# Reshaping a minibinder for a bacterial DUF5615 protein

Our target is a bacterial protein containing a DUF5615 domain.

Target sequence: MKVLLDETIPEGLAERMSGFNVLVARRMGMVGKSQGAVLREVEDSAFDVVVTADRRMKFPGGNLYPRYGIVVLDILPATEEGYLEQMDRIRSAILGAKPGVVNTVRWPR

We start with a helical minibinder of 74 residues.

Starting binder: SRFERIRERLEAAIRRYIRERGLGVTEEEQKRVLREFLRENPDISPEDIDELKTARNFLFSRARRELREELAAQ

Computed backbone of the complex, before any changes:
């Protein structure tokens, strides 16, 4: 499963995501690109999932049949350590991701 | 960073390859280009090699799109 961690996700999270093929937007020259430009590269590159902390992220309006899912992390604290504490939830959301679906991981409720 | 400089060098090699080969680059060609790049750069760490392997298709896709856009602008 091929996963992009967008620029809102701490780079260190990738080191704890064994079992996935993970790319980090901050290391791929994607910092400062619009969400639309990032998601176009995602579509072109056969990613299965984009992970973001931006609760406003949506599929581009012109893409009726996206080939990837979006996982939104709405986790407190919004830090690498906070995400690592909830890694089981994050992994489950990535594994359950479906094309054209936005799943939000919330913690605490 | 060190990885970003390595990625940029690989991306330059990919762009050169695609300009000569065209948009129809195969999976086997992508693997060969990466293998040759790694042979020419033997000091790259195993961790960076793994990340480059994961990024290979993404970087080729980016370069193909760049060429497509350039040709469409002509």
């Amino acid at each position: 499963m091929k996963v992009l961690l967008d620029e809102t996700i701490p780079e260190g999270l990738a080191e704890r995501m064994s079992g996935f093929n993970v790319l980090v937007a901050r290391r791929m020259g994607m910092v400062g690109k619009s969400q639309g430009a990032v998601l176009r590269e995602v579509e072109d590159s056969a990613f299965d999932v984009v992970v973001t902390a931006d609760r406003r992220m949506k599929f581009p309006g012109g893409n009726l049949y996206p080939r990837y899912g979006i996982v939104v992390l709405d986790i407190l604290p919004a830090t690498e350590e906070g995400y690592l504490e909830q890694m089981d939830r994050i992994r489950s959301a990535i594994l359950g991701a479906k094309p054209g679906v936005v799943n939000t991981v919330r913690w605490p409720r | 960073s060190r990885f970003e400089r390595i990625r940029e060098r690989l991306e330059a090699a990919i762009r050169r390859y695609i300009r000569e080969r065209g948009l129809g680059v195969t999976e086997e060609e992508q693997k060969r280009v990466l293998r040759e790049f790694l042979r020419e750069n033997p000091d790259i760490s195993p961790e960076d090699i793994d990340e480059l392997k994961t990024a290979r298709n993404f970087l080729f896709s980016r370069a193909r799109r760049e060429l497509r856009e350039e040709l469409a602008a002509q």

The site combines the target's strand residues K2 and L23, helix residues R27 and M28, loop residue M30, and a stretch containing R40, E41, D44 and S45. The binder faces it with its first and third helices. Every structure and effect here comes from computer prediction, and none has been confirmed by experiment. Each mutant is made from, and compared with, the incumbent, our best design so far.

## 1. S61Q/R65K

The binder with S61Q/R65K is predicted to be a weaker hit than the starting design. On its third helix, S61 rests against target S45, which glutamine only grazes. R65 forms salt bridges with target E41 and D44, while lysine keeps only D44. Arginine's broader charged group may span these acids better, though either swap could be responsible.

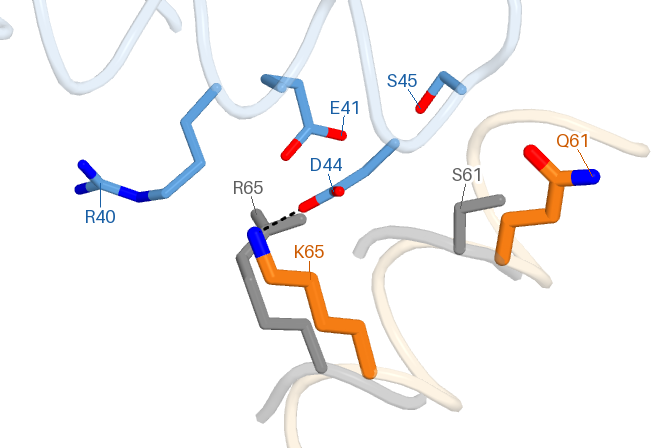
R65K and S61Q near target R40, E41, D44 and S45, with old side chains gray, new ones orange and target residues blue. Each close-up shows one of several predicted models, with close polar atoms joined by dashes; some don't hold up in repeat predictions, and the text doesn't count them.

## 2. E51V/S61Q/R65A

All told, the E51V/S61Q/R65A variant is expected to bind far more weakly, and the model cannot place it reliably. Valine cannot make binder E51's salt bridge to target R27, nor alanine R65's bridges to the acids. Losing charge pairs at both ends of the interface is a plausible cause.

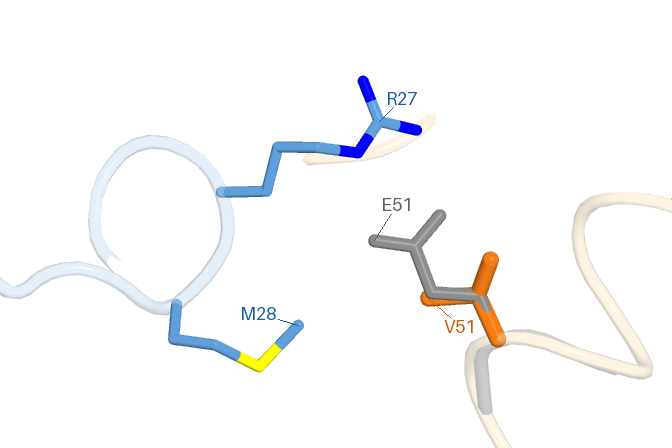
E51V beside target R27 and M28, overlaid on the earlier design's pose.

## 3. E4P/E51D

For predicted binding, E4P/E51D is severely detrimental, leaving no trustworthy pose. Both original binder residues lie against target R27. Proline may disturb the first helix, and aspartate keeps the charge with less reach. We cannot separate these effects.

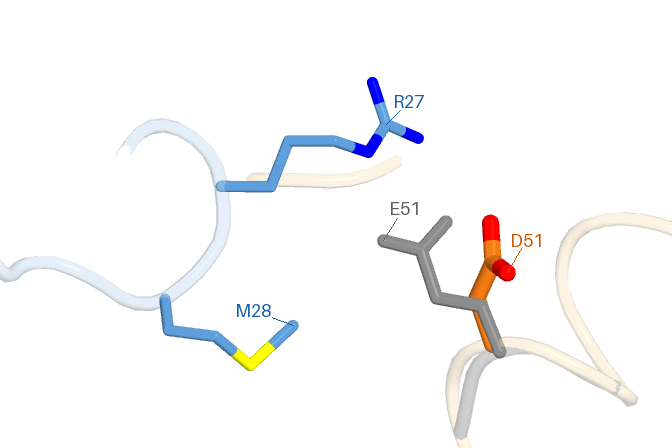
E51D near target R27 and M28, overlaid on the earlier design's pose.

## 4. F58D

With F58D, we get a far weaker predicted hit and no dependable placement. Binder F58 sits at the center of the interface, against target L23, M28, M30, E41, S45 and F47. Aspartate would put a charge into this largely hydrophobic patch, beside an acid, which probably explains the loss.

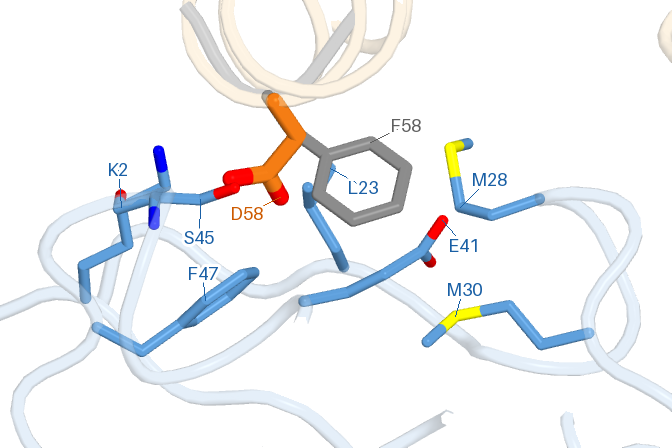
F58D among target K2, L23, M28, M30, E41, S45 and F47, shown in the earlier pose.

## 5. S61E/R65D

The S61E/R65D variant binds much more weakly in the prediction, and its position is uncertain. Binder S61 touches target S45, and R65 pairs with E41 and D44. Placing acids opposite those acids likely turns attraction into repulsion.

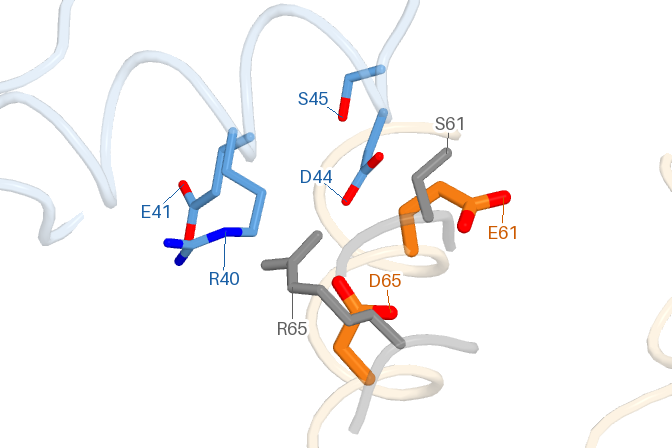
R65D and S61E with target R40, E41, D44 and S45.

## 6. R2A/N57E

For binding, R2A/N57E is predicted to be beneficial. Binder position 2 has no stable target contact in either form. On the third helix, N57 only brushes target K2 and S45, whereas E57 makes a salt bridge with K2. Elsewhere, binder D48 gains a bridge to target R27, and E4 loosens from it. The new charge pairs suggest an explanation, although neither swap is tested alone. We carry both forward in the new incumbent.

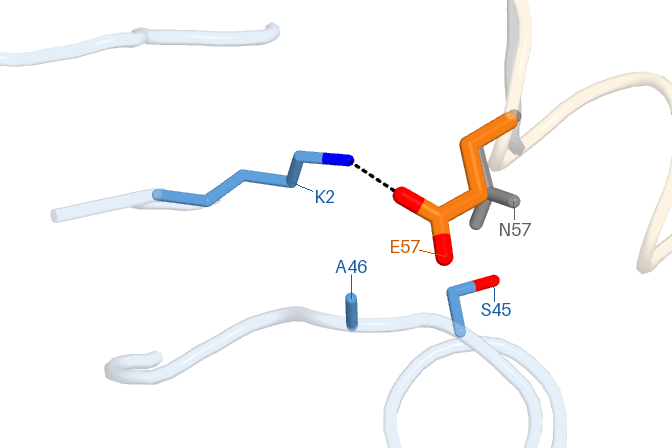
N57E beside target K2, S45 and A46.

## 7. F3M

The binder with F3M is a far weaker hit than the incumbent in the model, which finds no convincing pose. F3, on the first helix, lies against target R27 and M28. Methionine is also hydrophobic, so the ring's flat, rigid shape may be what matters.

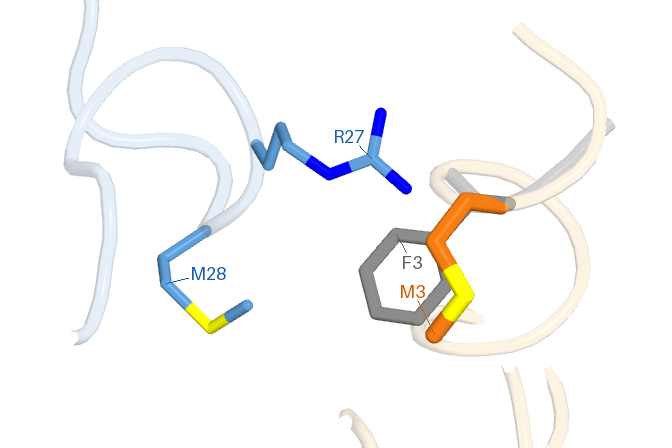
F3M near target R27 and M28, superimposed on the earlier pose.

## 8. T54A/E57I/R65G

Overall, T54A/E57I/R65G is expected to bind far more weakly, with no reliable arrangement. These swaps trim binder T54, which touches target N21 and L23, and remove the charges pairing with target K2, E41 and D44. Glycine may also loosen the helix, so several causes are possible.

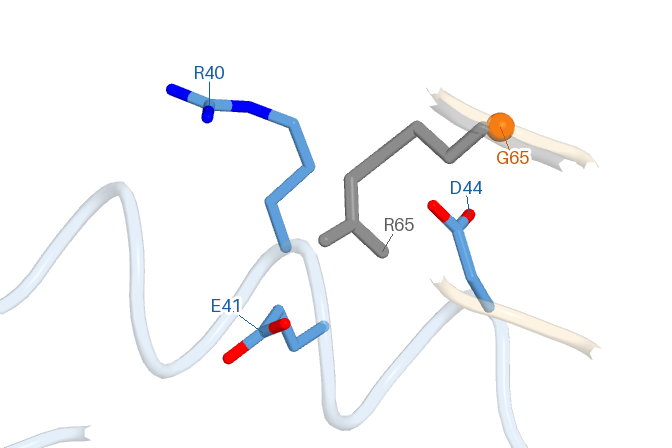
R65G opposite target R40, E41 and D44, superimposed on the earlier pose.

## 9. F3L/A55G

For modelled binding, F3L/A55G is strongly detrimental, and the placement becomes unreliable. Binder F3 meets target R27 and M28, while A55 sets its methyl group against L23 and M28. Losing both ring and methyl plausibly leaves M28 poorly covered.

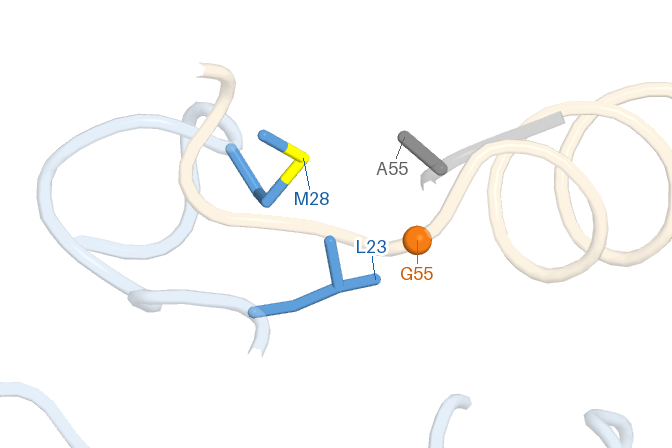
A55G beside target L23 and M28, drawn in the earlier pose.

## 10. R7M/T54M

R7M/T54M gives a much weaker predicted hit, without a credible pose. Binder R7 touches target M28 and hydrogen-bonds to the backbone of R27, a bond methionine's side chain cannot supply. At 54, a long, flexible chain may fit target N21 and L23 less well than threonine. Either could matter.

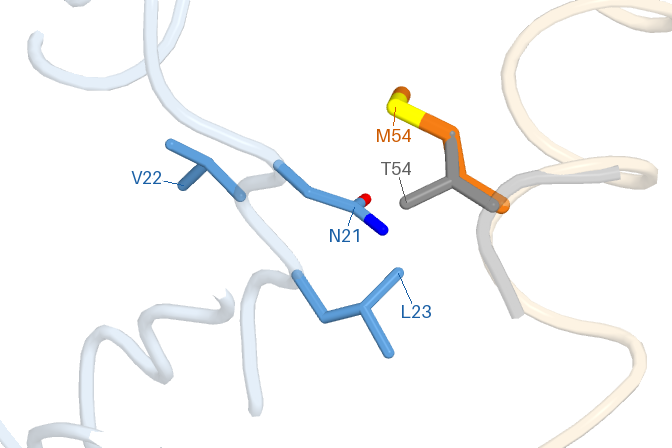
T54M alongside target N21, V22 and L23.

## 11. R7E/E51R/R65Y

All told, the R7E/E51R/R65Y variant is computed to bind far more weakly, and cannot be positioned with confidence. Binder position 7 loses its hydrogen-bond donor, position 51 now offers a positive charge to target R27, and tyrosine cannot form R65's salt bridges. The charge pattern probably no longer complements the site.

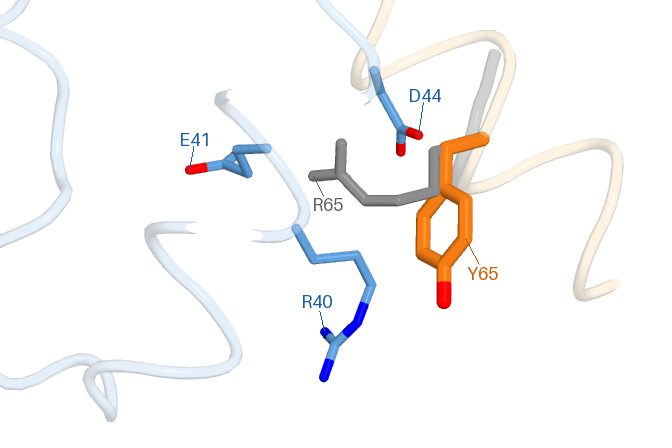
R65Y near target R40, E41 and D44, drawn in the earlier pose.

## 12. E69D

For predicted binding, E69D is essentially neutral. Binder E69, far along the third helix, only skims target R40, and the shorter aspartate makes no lasting contact. There is apparently little to lose here, and we keep the incumbent.

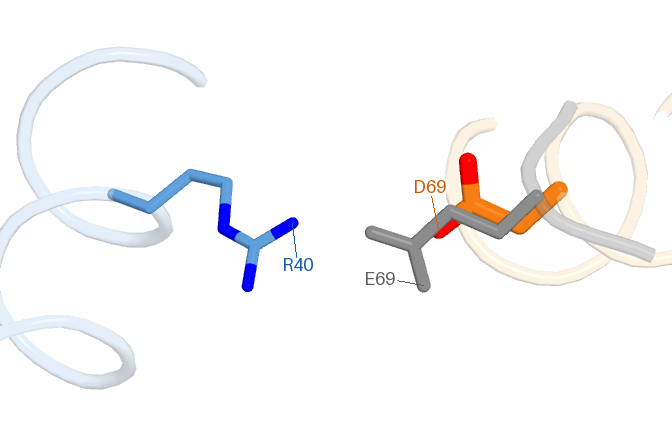
E69D and target R40.

## 13. E4F/E51G/F58L

The binder with E4F/E51G/F58L is predicted to be a far weaker hit, with no secure placement. Binder E4 has only glancing contact with target R26 and R27. Glycine removes E51's salt bridge to R27 and its contact with M28, while leucine shrinks the central hydrophobic side chain. We cannot assign the loss to any one swap.

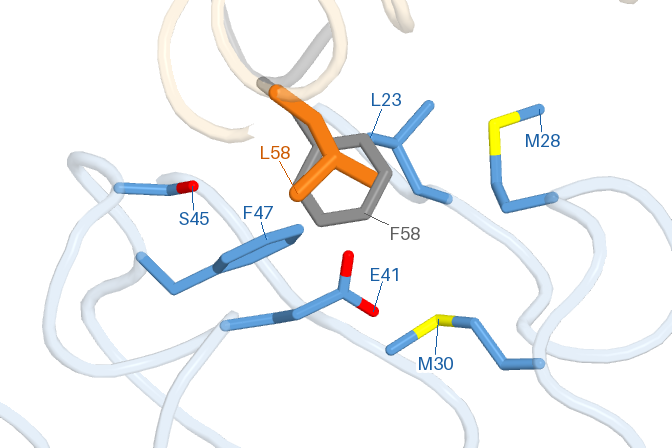
F58L among target L23, M28, M30, E41, S45 and F47, overlaid on the earlier pose.

## 14. T54I

The T54I variant binds the target more strongly in the prediction. Like threonine, isoleucine at this binder position lies against target N21 and L23. It keeps the branched shape while adding hydrophobic surface, which probably suits L23. Binder E57 also gains contact with target S45 and a hydrogen bond to the A46 backbone, while R65 sits less snugly against E41. This mutant becomes the incumbent.

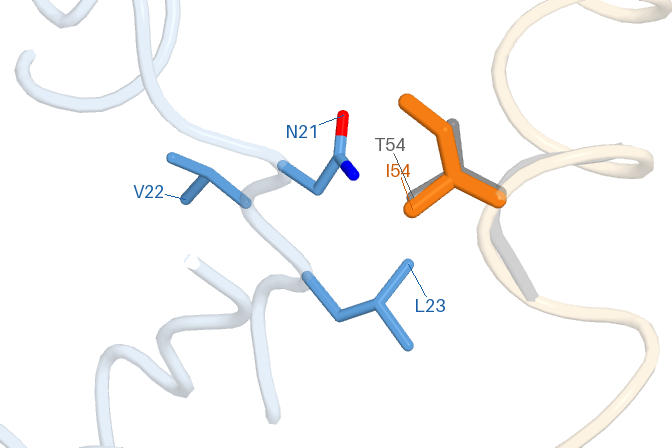
T54I alongside target N21, V22 and L23.

## 15. L34V

For binding, L34V is predicted to be highly detrimental. Neither residue, on the binder's second helix, holds a contact with the target. Binder E57 loses its contacts with target S45 and A46, while F58 gains one with S45. These shifts hardly explain so large a drop; altered packing within the binder is one possibility.

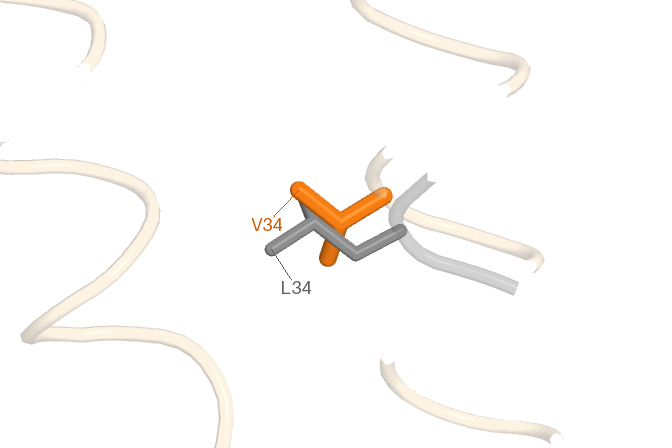
L34V, with no target residue close enough to be drawn.

## 16. I54Y/A55F

With I54Y/A55F, the predicted hit is far weaker than the incumbent, and the pose is unresolved. Binder I54 and A55 already fit against target N21, L23 and M28. Adjacent aromatic rings probably overfill that space.

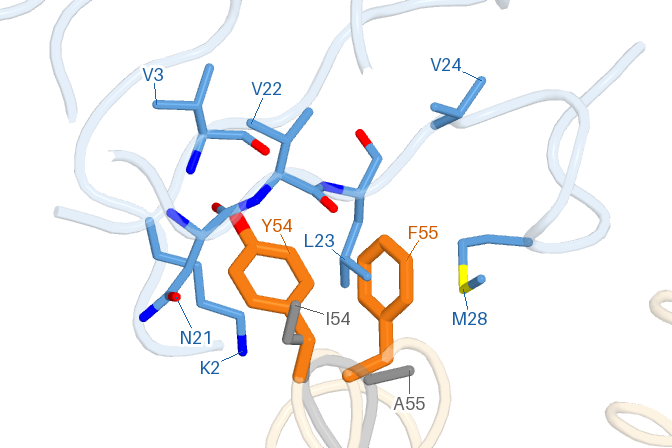
I54Y and A55F near target K2, V3, N21, V22, L23, V24 and M28, shown in the earlier pose.

## 17. E27K/E29Q/F58L

All told, the E27K/E29Q/F58L variant is expected to bind more strongly, and we keep all three swaps. Binder positions 27 and 29, on the second helix, make no sustained target contact before or after. L58 retains target M28, M30 and E41, gives up L23 and F47, and adds S45. Binder E57 loses its hydrogen bond to target A46.

The contacts do not clearly explain the gain. Removing negative charge might help indirectly, but no swap is isolated. F58L also appears in mutant 13, so leucine's acceptability seems to depend on the accompanying residues.

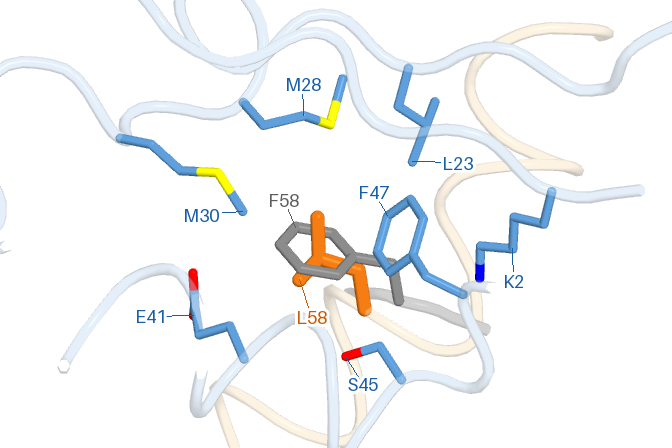
F58L among target K2, L23, M28, M30, E41, S45 and F47.

## What this target wants

Our best design is mutant 17, carrying R2A/E27K/E29Q/T54I/N57E/F58L. Its predicted binding is far better than the starting design's, and its interface is modelled with confidence.

Final binder: SAFERIRERLEAAIRRYIRERGLGVTKEQQKRVLREFLRENPDISPEDIDELKIARELLFSRARRELREELAAQ

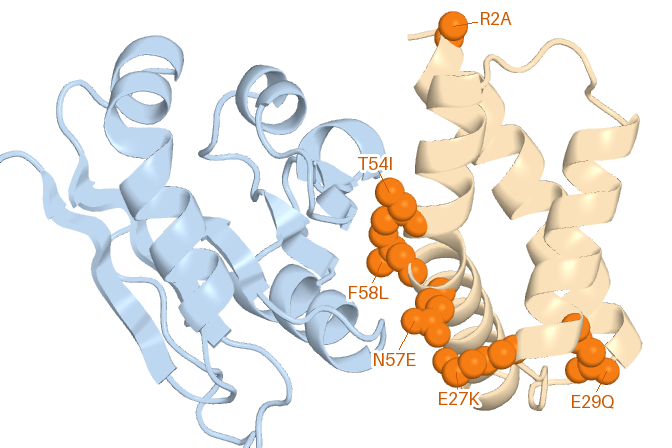
The final complex, with the target pale blue, the binder pale orange and side chains that differ from the start as orange spheres.

The predictions favor a closely fitted hydrophobic center over target L23, M28 and M30. On the binder, that means a ring at 3, isoleucine at 54, small alanine at 55, and leucine or phenylalanine at 58.

Around that center, they favor complementary polar groups. Binder D48 and E51 pair with target R27, while R7 and R62 hydrogen-bond to the backbones of target R27 and M28. R62 and R65 meet target E41 and D44, with small S61 nearby. An acid at 57 accompanies one gain, though its bridge to target K2 is not among the final model's contacts. Several of these preferences rest on combined swaps or contacts alone, so they remain tentative.

The predictions argue against an acid at binder position 58, acids facing the target's acidic stretch, paired bulky rings at 54 and 55, and stripping away the salt bridges. They also favor keeping F3 and L34, where even modest hydrophobic swaps are costly.